Client: The target is a cyclin-dependent kinase regulatory subunit from Bilateria: MPADQIQYSEKYYDEKFEYRHVILPADLAKHVPKAHLMTETEWRNLGVQQSPGWVHYMMHAPEPHVILFRRRRVDEKPQPQVATQTQTGAGPATANVCG

The starting minibinder is: SMLKELIEELSRKLKENSRLMNEVLSELKRRGYSEKEIEEVREEFIKINVKLFVMYFKAKKELAKEENQ

The predicted pose of the binder on its target:
């Protein structure tokens, strides 16, 4: 499925926004509009899956298969440490710990 | 492996590019540059991030091929 080939970058930040880039496979990239920025409905129809609020904000003509997203960040410091991904929010009680 | 080292270097460059972007944009804001001028500089840093990400993804893809052989 072409949507399975979509690649999502890690996020990066400035004071106002968080940013993410998405690389589309060729089968999907040919459907990217050349004359306007995509709405949320349009890029979801291409198969891009991400939380709400991301805005296609800039066209990157040299590599049109790379879609540039940003969204306004909340007022907190980013901590993109890999180790923090071992928690799922409220740590569930671990009755009979799996192996 | 050489690909693992390249991937690590590209990851460091992605983080450094983001850090430099924030330092430069913050300084331009302090110096009173217009929002248009600041946006133009931000756009250049974003373009660099895109190139680094494309190279990073390509290297990861090549590594996956080697590890599946």

How does it sit?

Consultant: Every structure and outcome here is a prediction, with no binding measurements behind it. The binder uses two helices. On the second, Ile46, Val50 and Phe53 cover the target's strand residues Tyr19, His21, Ile23, Val66 and Leu68, with Phe57 also against Ile23. Binder Asn49 hydrogen-bonds to target His21, while Glu35 and Arg42 form salt bridges with target Lys16 and Asp14. On the first helix, Met21 and Asn22 meet the target loop from Tyr12 to Asp14.

Client: What does the binder swap Phe57Met do?

Consultant: Phe57 rests against target Gln7 and Ile23. The swap is a predicted gain, so this candidate becomes the parent. Methionine keeps both partners, and its flexible chain may fit them more easily than a rigid ring.

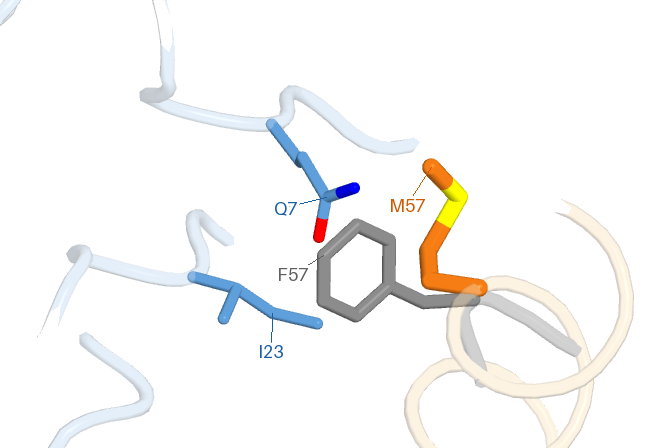
Phe57Met beside target Gln7 and Ile23, with the old binder laid onto the new pose, the old side chain gray, the new one orange and target residues blue. In every panel, a dashed line is a polar contact in that particular model; some don't hold up in repeat predictions, and the text doesn't count them.

Client: What about Met21Val+Val50Leu?

Consultant: Met21 touches target Tyr12, and Val50 nestles among target His21, His60, Val66 and Leu68. The pair is far inferior by the score, and no reliable pose emerges. Valine may fall short of Tyr12, or leucine may crowd its site; the effects cannot be separated.

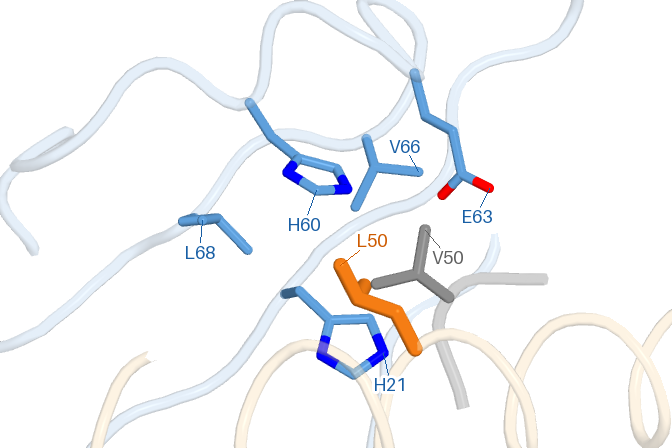
Val50Leu among target His21, His60, Glu63, Val66 and Leu68.

Client: And Arg30Ile+Phe53His?

Consultant: Arg30 has no lasting target contact, whereas Phe53 spans target Gln7, Tyr8, Ser9, His21 and Ile23. A large predicted loss follows, with the binder's placement uncertain. A smaller, polar ring at such a central position is a plausible cause, though Arg30Ile may contribute.

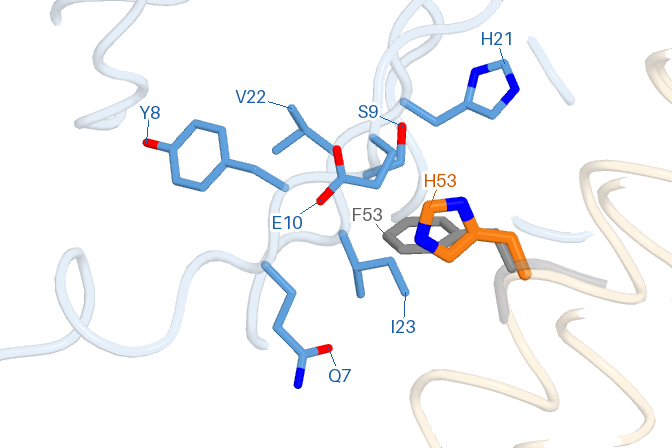
Phe53His near target Gln7, Tyr8, Ser9, His21 and Ile23, with the variant laid onto the earlier pose.

Client: How does Asn22His fare?

Consultant: Asn22 hydrogen-bonds to the backbone of target Tyr13 and lies against Asp14. Histidine is predicted to weaken binding greatly. It only grazes Tyr13, Asp14 and Glu15, and the bond is gone, probably because the ring cannot reproduce the short amide's geometry.

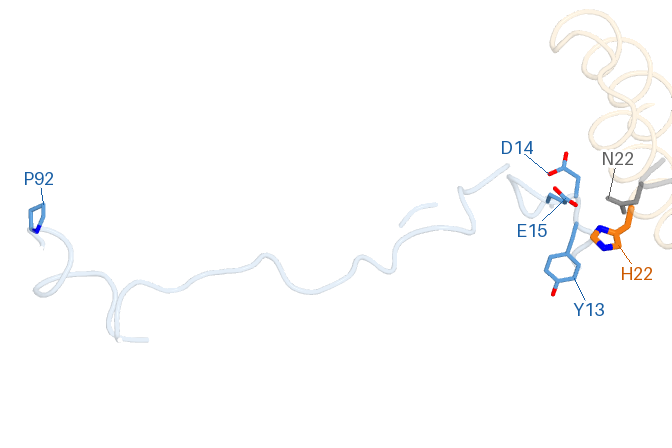
Asn22His beside target Tyr13, Asp14 and Glu15.

Client: What happens with Glu35Phe+Ile46Phe?

Consultant: In the parent, Glu35 just brushes target Lys16, and Ile46 sits against target Tyr19, Tyr57 and Met58. This candidate is greatly inferior by the score and has no dependable pose. A ring may be too bulky at 46, but losing the acid near Lys16 could also matter.

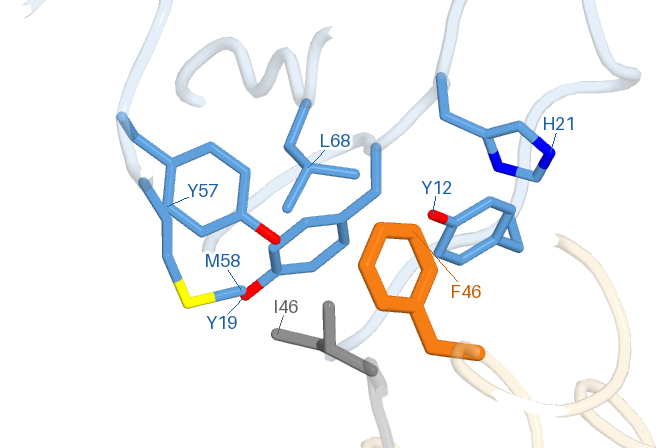
Ile46Phe among target Tyr12, Tyr19, His21, Tyr57, Met58 and Leu68.

Client: How about Met21Phe+Phe53Tyr?

Consultant: Met21 leans on target Tyr12, and Phe53 covers target residues 7 to 9, His21 and Ile23. The predicted loss is large. Phe21 now touches target Tyr12, Tyr13, Asp14 and Tyr19, while Tyr53 hydrogen-bonds to the backbone of Tyr8 but leaves Gln7. Those added contacts do not explain the loss, although either larger side chain might strain the fit.

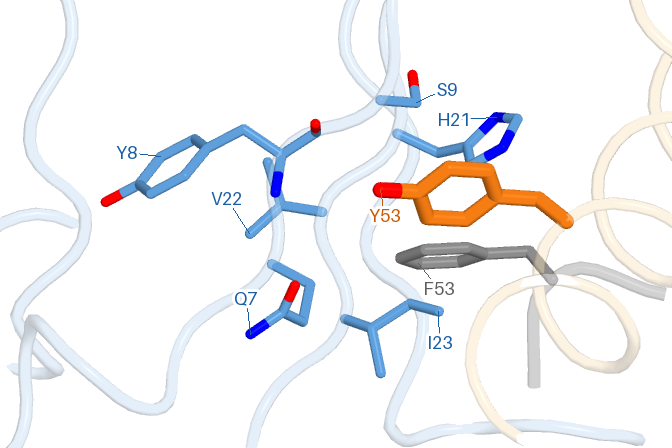
Phe53Tyr beside target Gln7, Tyr8, Ser9, His21 and Ile23.

Client: What does Ile46Thr do?

Consultant: Ile46 supplies nonpolar contact with target Tyr19, Tyr57 and Met58. With threonine, the candidate is much inferior by the score. It touches Met58 and Leu68 but neither tyrosine, and a new hydrogen bond from binder Asn22 to the backbone of target Glu15 does not compensate. The site seems to need isoleucine's shape and hydrophobicity.

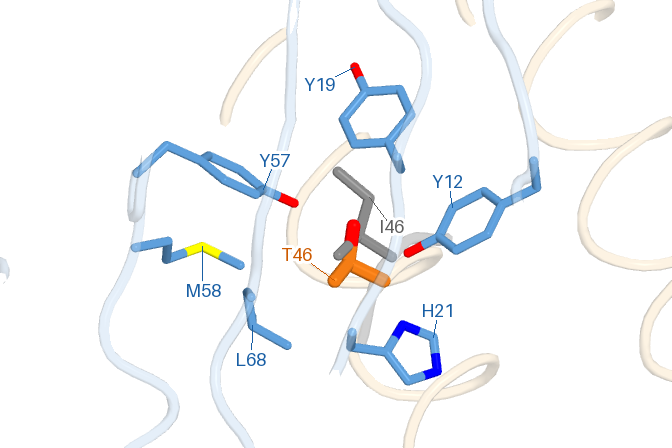
Ile46Thr near target Tyr19, Tyr57, Met58 and Leu68.

Client: And Asn22Gln?

Consultant: The parent's asparagine bonds to the backbone of target Tyr13 and touches Asp14. Lengthening it brings a predicted loss. Glutamine still contacts Tyr13 but loses both the bond and Asp14, suggesting that one extra carbon puts the amide out of position.

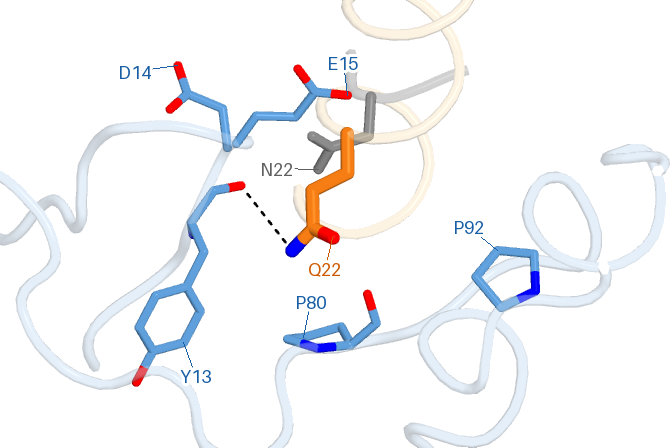
Asn22Gln beside target Tyr13, Asp14 and Glu15.

Client: What about Phe53Ile?

Consultant: The Phe53 ring bridges the target's loop at residues 7 to 9 and its strand at His21 and Ile23. This swap is predicted to weaken binding sharply. Isoleucine keeps only the strand contacts, and binder Asn49 loses its hydrogen bond to His21. Hydrophobicity alone appears insufficient without the ring's reach.

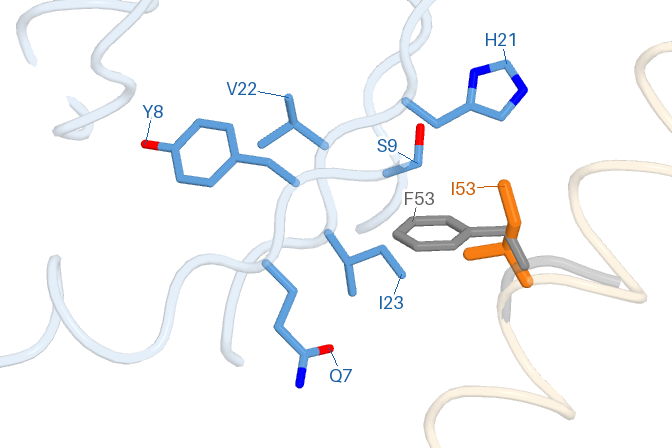
Phe53Ile near target Gln7, Tyr8, Ser9, His21 and Ile23.

Client: How does Leu25Val+Met57Ile compare?

Consultant: Leu25 makes only glancing contact with target Asp14, and Met57 lies on target Gln7 and Ile23. The candidate is superior by the score and becomes the parent, carrying both swaps forward. Val25 has no steady target contact, and Ile57 keeps the same partners. Elsewhere, binder Arg42 no longer sits near the like-charged target Lys16, and Ile46 leaves target Tyr57. Reduced repulsion or a snugger fit at binder position 57 might help, but neither swap can be credited alone.

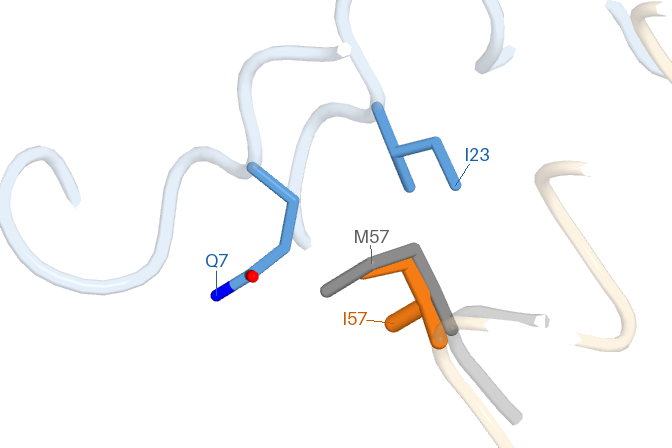
Met57Ile beside target Gln7 and Ile23.

Client: What does Arg42Pro do to this parent?

Consultant: Arg42 forms a salt bridge with target Asp14. Replacing it gives a large predicted loss. Proline hardly reaches Asp14 or Tyr19, and binder Ile46 trades target Met58 for Tyr12. Removing the charge pair probably hurts, and proline, lacking a backbone NH, may also distort the helix.

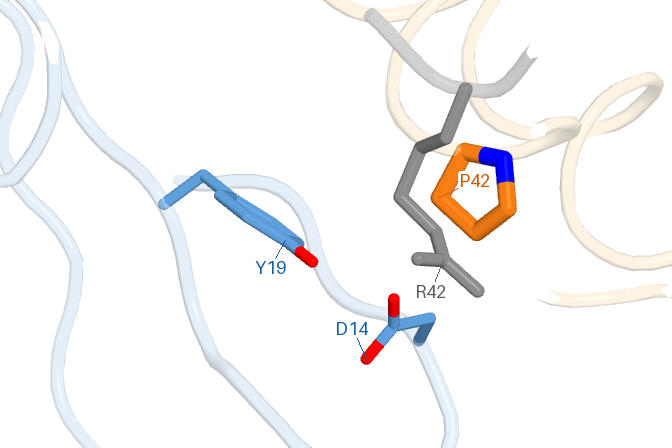
Arg42Pro near target Asp14 and Tyr19.

Client: And Ile46Met+Asn49Val?

Consultant: Ile46 contacts target Tyr19 and Met58; Asn49 touches target Tyr12 and hydrogen-bonds to His21. By the score, the pair is far inferior, and the binder finds no convincing pose. Valine's side chain cannot make that bond, and methionine lacks isoleucine's branching, so either could be responsible.

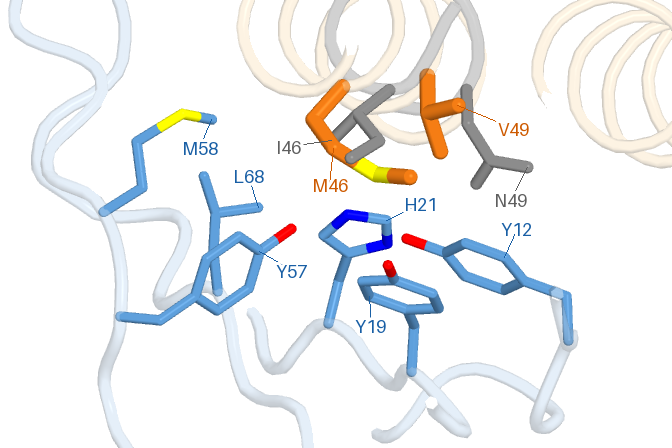
Ile46Met+Asn49Val among target Tyr12, Tyr19, His21, Tyr57, Met58 and Leu68.

Client: What happens with Asn22Arg+Lys29Arg?

Consultant: Asn22 holds the backbone of target Tyr13 and touches Asp14, while Lys29 pairs with target Glu15. Together the swaps are predicted to weaken binding. Arg22 touches both neighbors without the hydrogen bond, and Arg29 keeps the salt bridge but approaches the positive target Lys16. Binder Met21 and Arg42 gain contacts with target Tyr19, though Arg42 also nears target Arg70. The missing bond echoes the other swaps at 22, and repulsion may add to the cost.

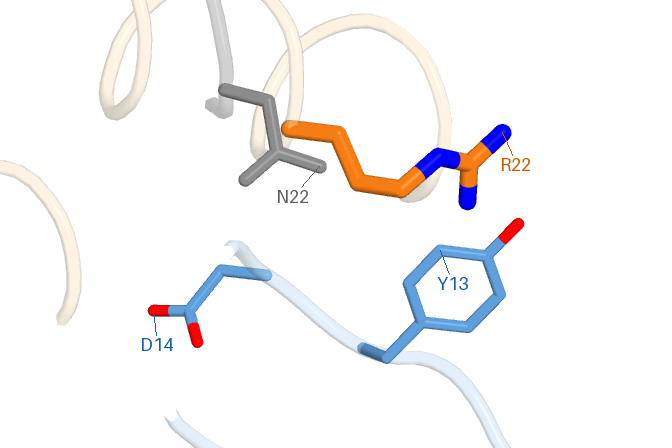
Asn22Arg beside target Tyr13 and Asp14.

Client: How about Lys13Ile?

Consultant: The binder's Lys13, on the first helix, has no steady contact with the target. The candidate is far inferior by the score. Isoleucine makes no lasting contact either, so the interface offers no explanation; an effect on the binder's own fold is one possibility.

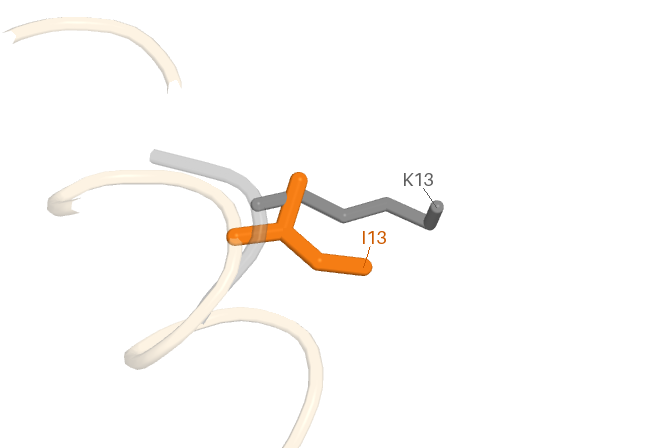
Lys13Ile, with no target residue close enough to be drawn.

Client: What does Ser18Glu do?

Consultant: Ser18 sits against target Tyr12. Glutamate brings a large predicted loss. The pose shifts, leaving Glu18 just skimming target Tyr19 and binder Ile46 touching target Tyr57. A larger, charged side chain probably fits poorly beside Tyr12, on a loop that already carries several acids.

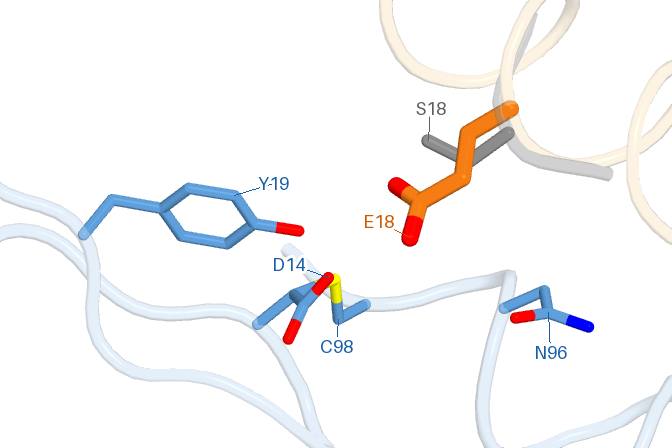
Ser18Glu near target Asp14 and Tyr19, with the old binder laid onto the new pose.

Client: And Ser18Asp?

Consultant: This replaces the same small, neutral contact with target Tyr12. It is predicted to weaken binding substantially. Aspartate still touches Tyr12, but binder Met21 loses that residue and Ile46 loses target Met58. Both acids fare badly, which points to charge or added bulk as the problem.

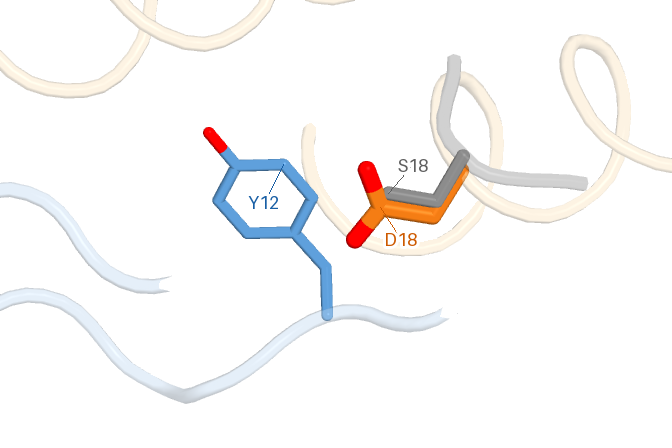
Ser18Asp beside target Tyr12.

Client: What about Phe53Val?

Consultant: Phe53 lies across target Gln7, Tyr8, Ser9, His21 and Ile23. The predicted loss with valine is large. Only Ser9 and Ile23 remain in contact, and binder Asn49 again loses its bond to His21. New contacts from binder Lys47 to target His60 and Val50 to Glu63 do not make up for it. As with isoleucine, the side chain seems too small to span the site.

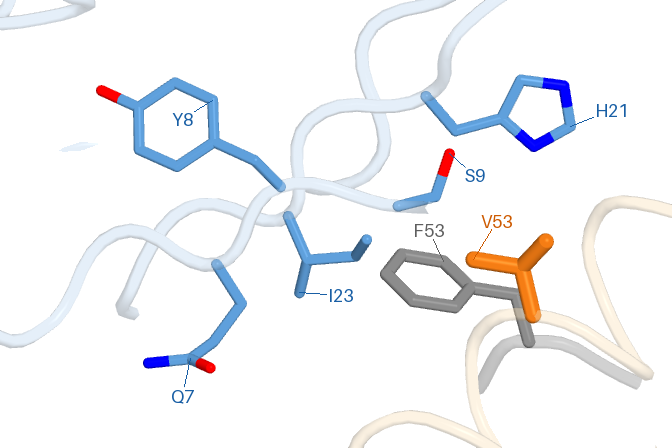
Phe53Val near target Gln7, Tyr8, Ser9, His21 and Ile23.

Client: Which design comes out best overall?

Consultant: The parent carrying Leu25Val+Phe57Ile relative to the start. It is far superior to the starting design by the score, and its interface is predicted with confidence.

Its sequence is: SMLKELIEELSRKLKENSRLMNEVVSELKRRGYSEKEIEEVREEFIKINVKLFVMYIKAKKELAKEENQ

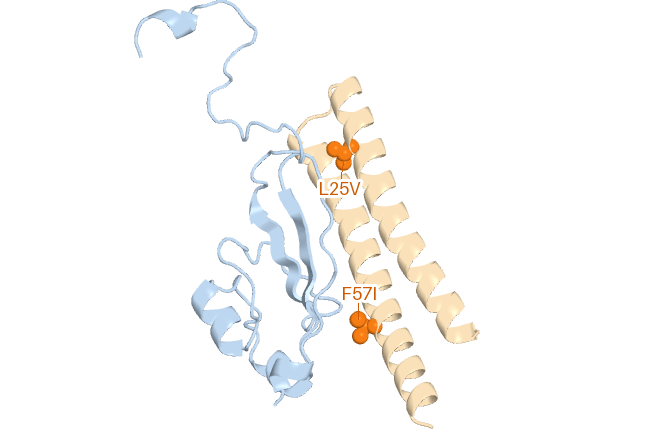
The final complex, with the target pale blue, the binder pale orange and side chains that differ from the start as orange spheres.

Client: So what does this target want from a binder?

Consultant: The predictions favor a closely fitted nonpolar stripe on the second helix: Phe53 spanning the target's residues 7 to 9, His21 and Ile23, and Ile46 against target Tyr19 and Met58. Binder position 57 favors methionine over phenylalanine, and isoleucine does well there alongside Val25. Val50, Met21 and Asn49 also belong to the best interface, though the evidence for each comes from paired swaps.

Along the target's loop from Tyr12 to Glu15, the predictions favor a small, neutral Ser18, Asn22 for its backbone hydrogen bond, and positive Arg42 and Lys29 facing Asp14 and Glu15. They disfavor acids at binder position 18, longer side chains at 22, proline at 42, threonine at 46 and smaller aliphatic residues at 53. Even away from the interface, as Lys13Ile shows, a swap can carry a large predicted cost.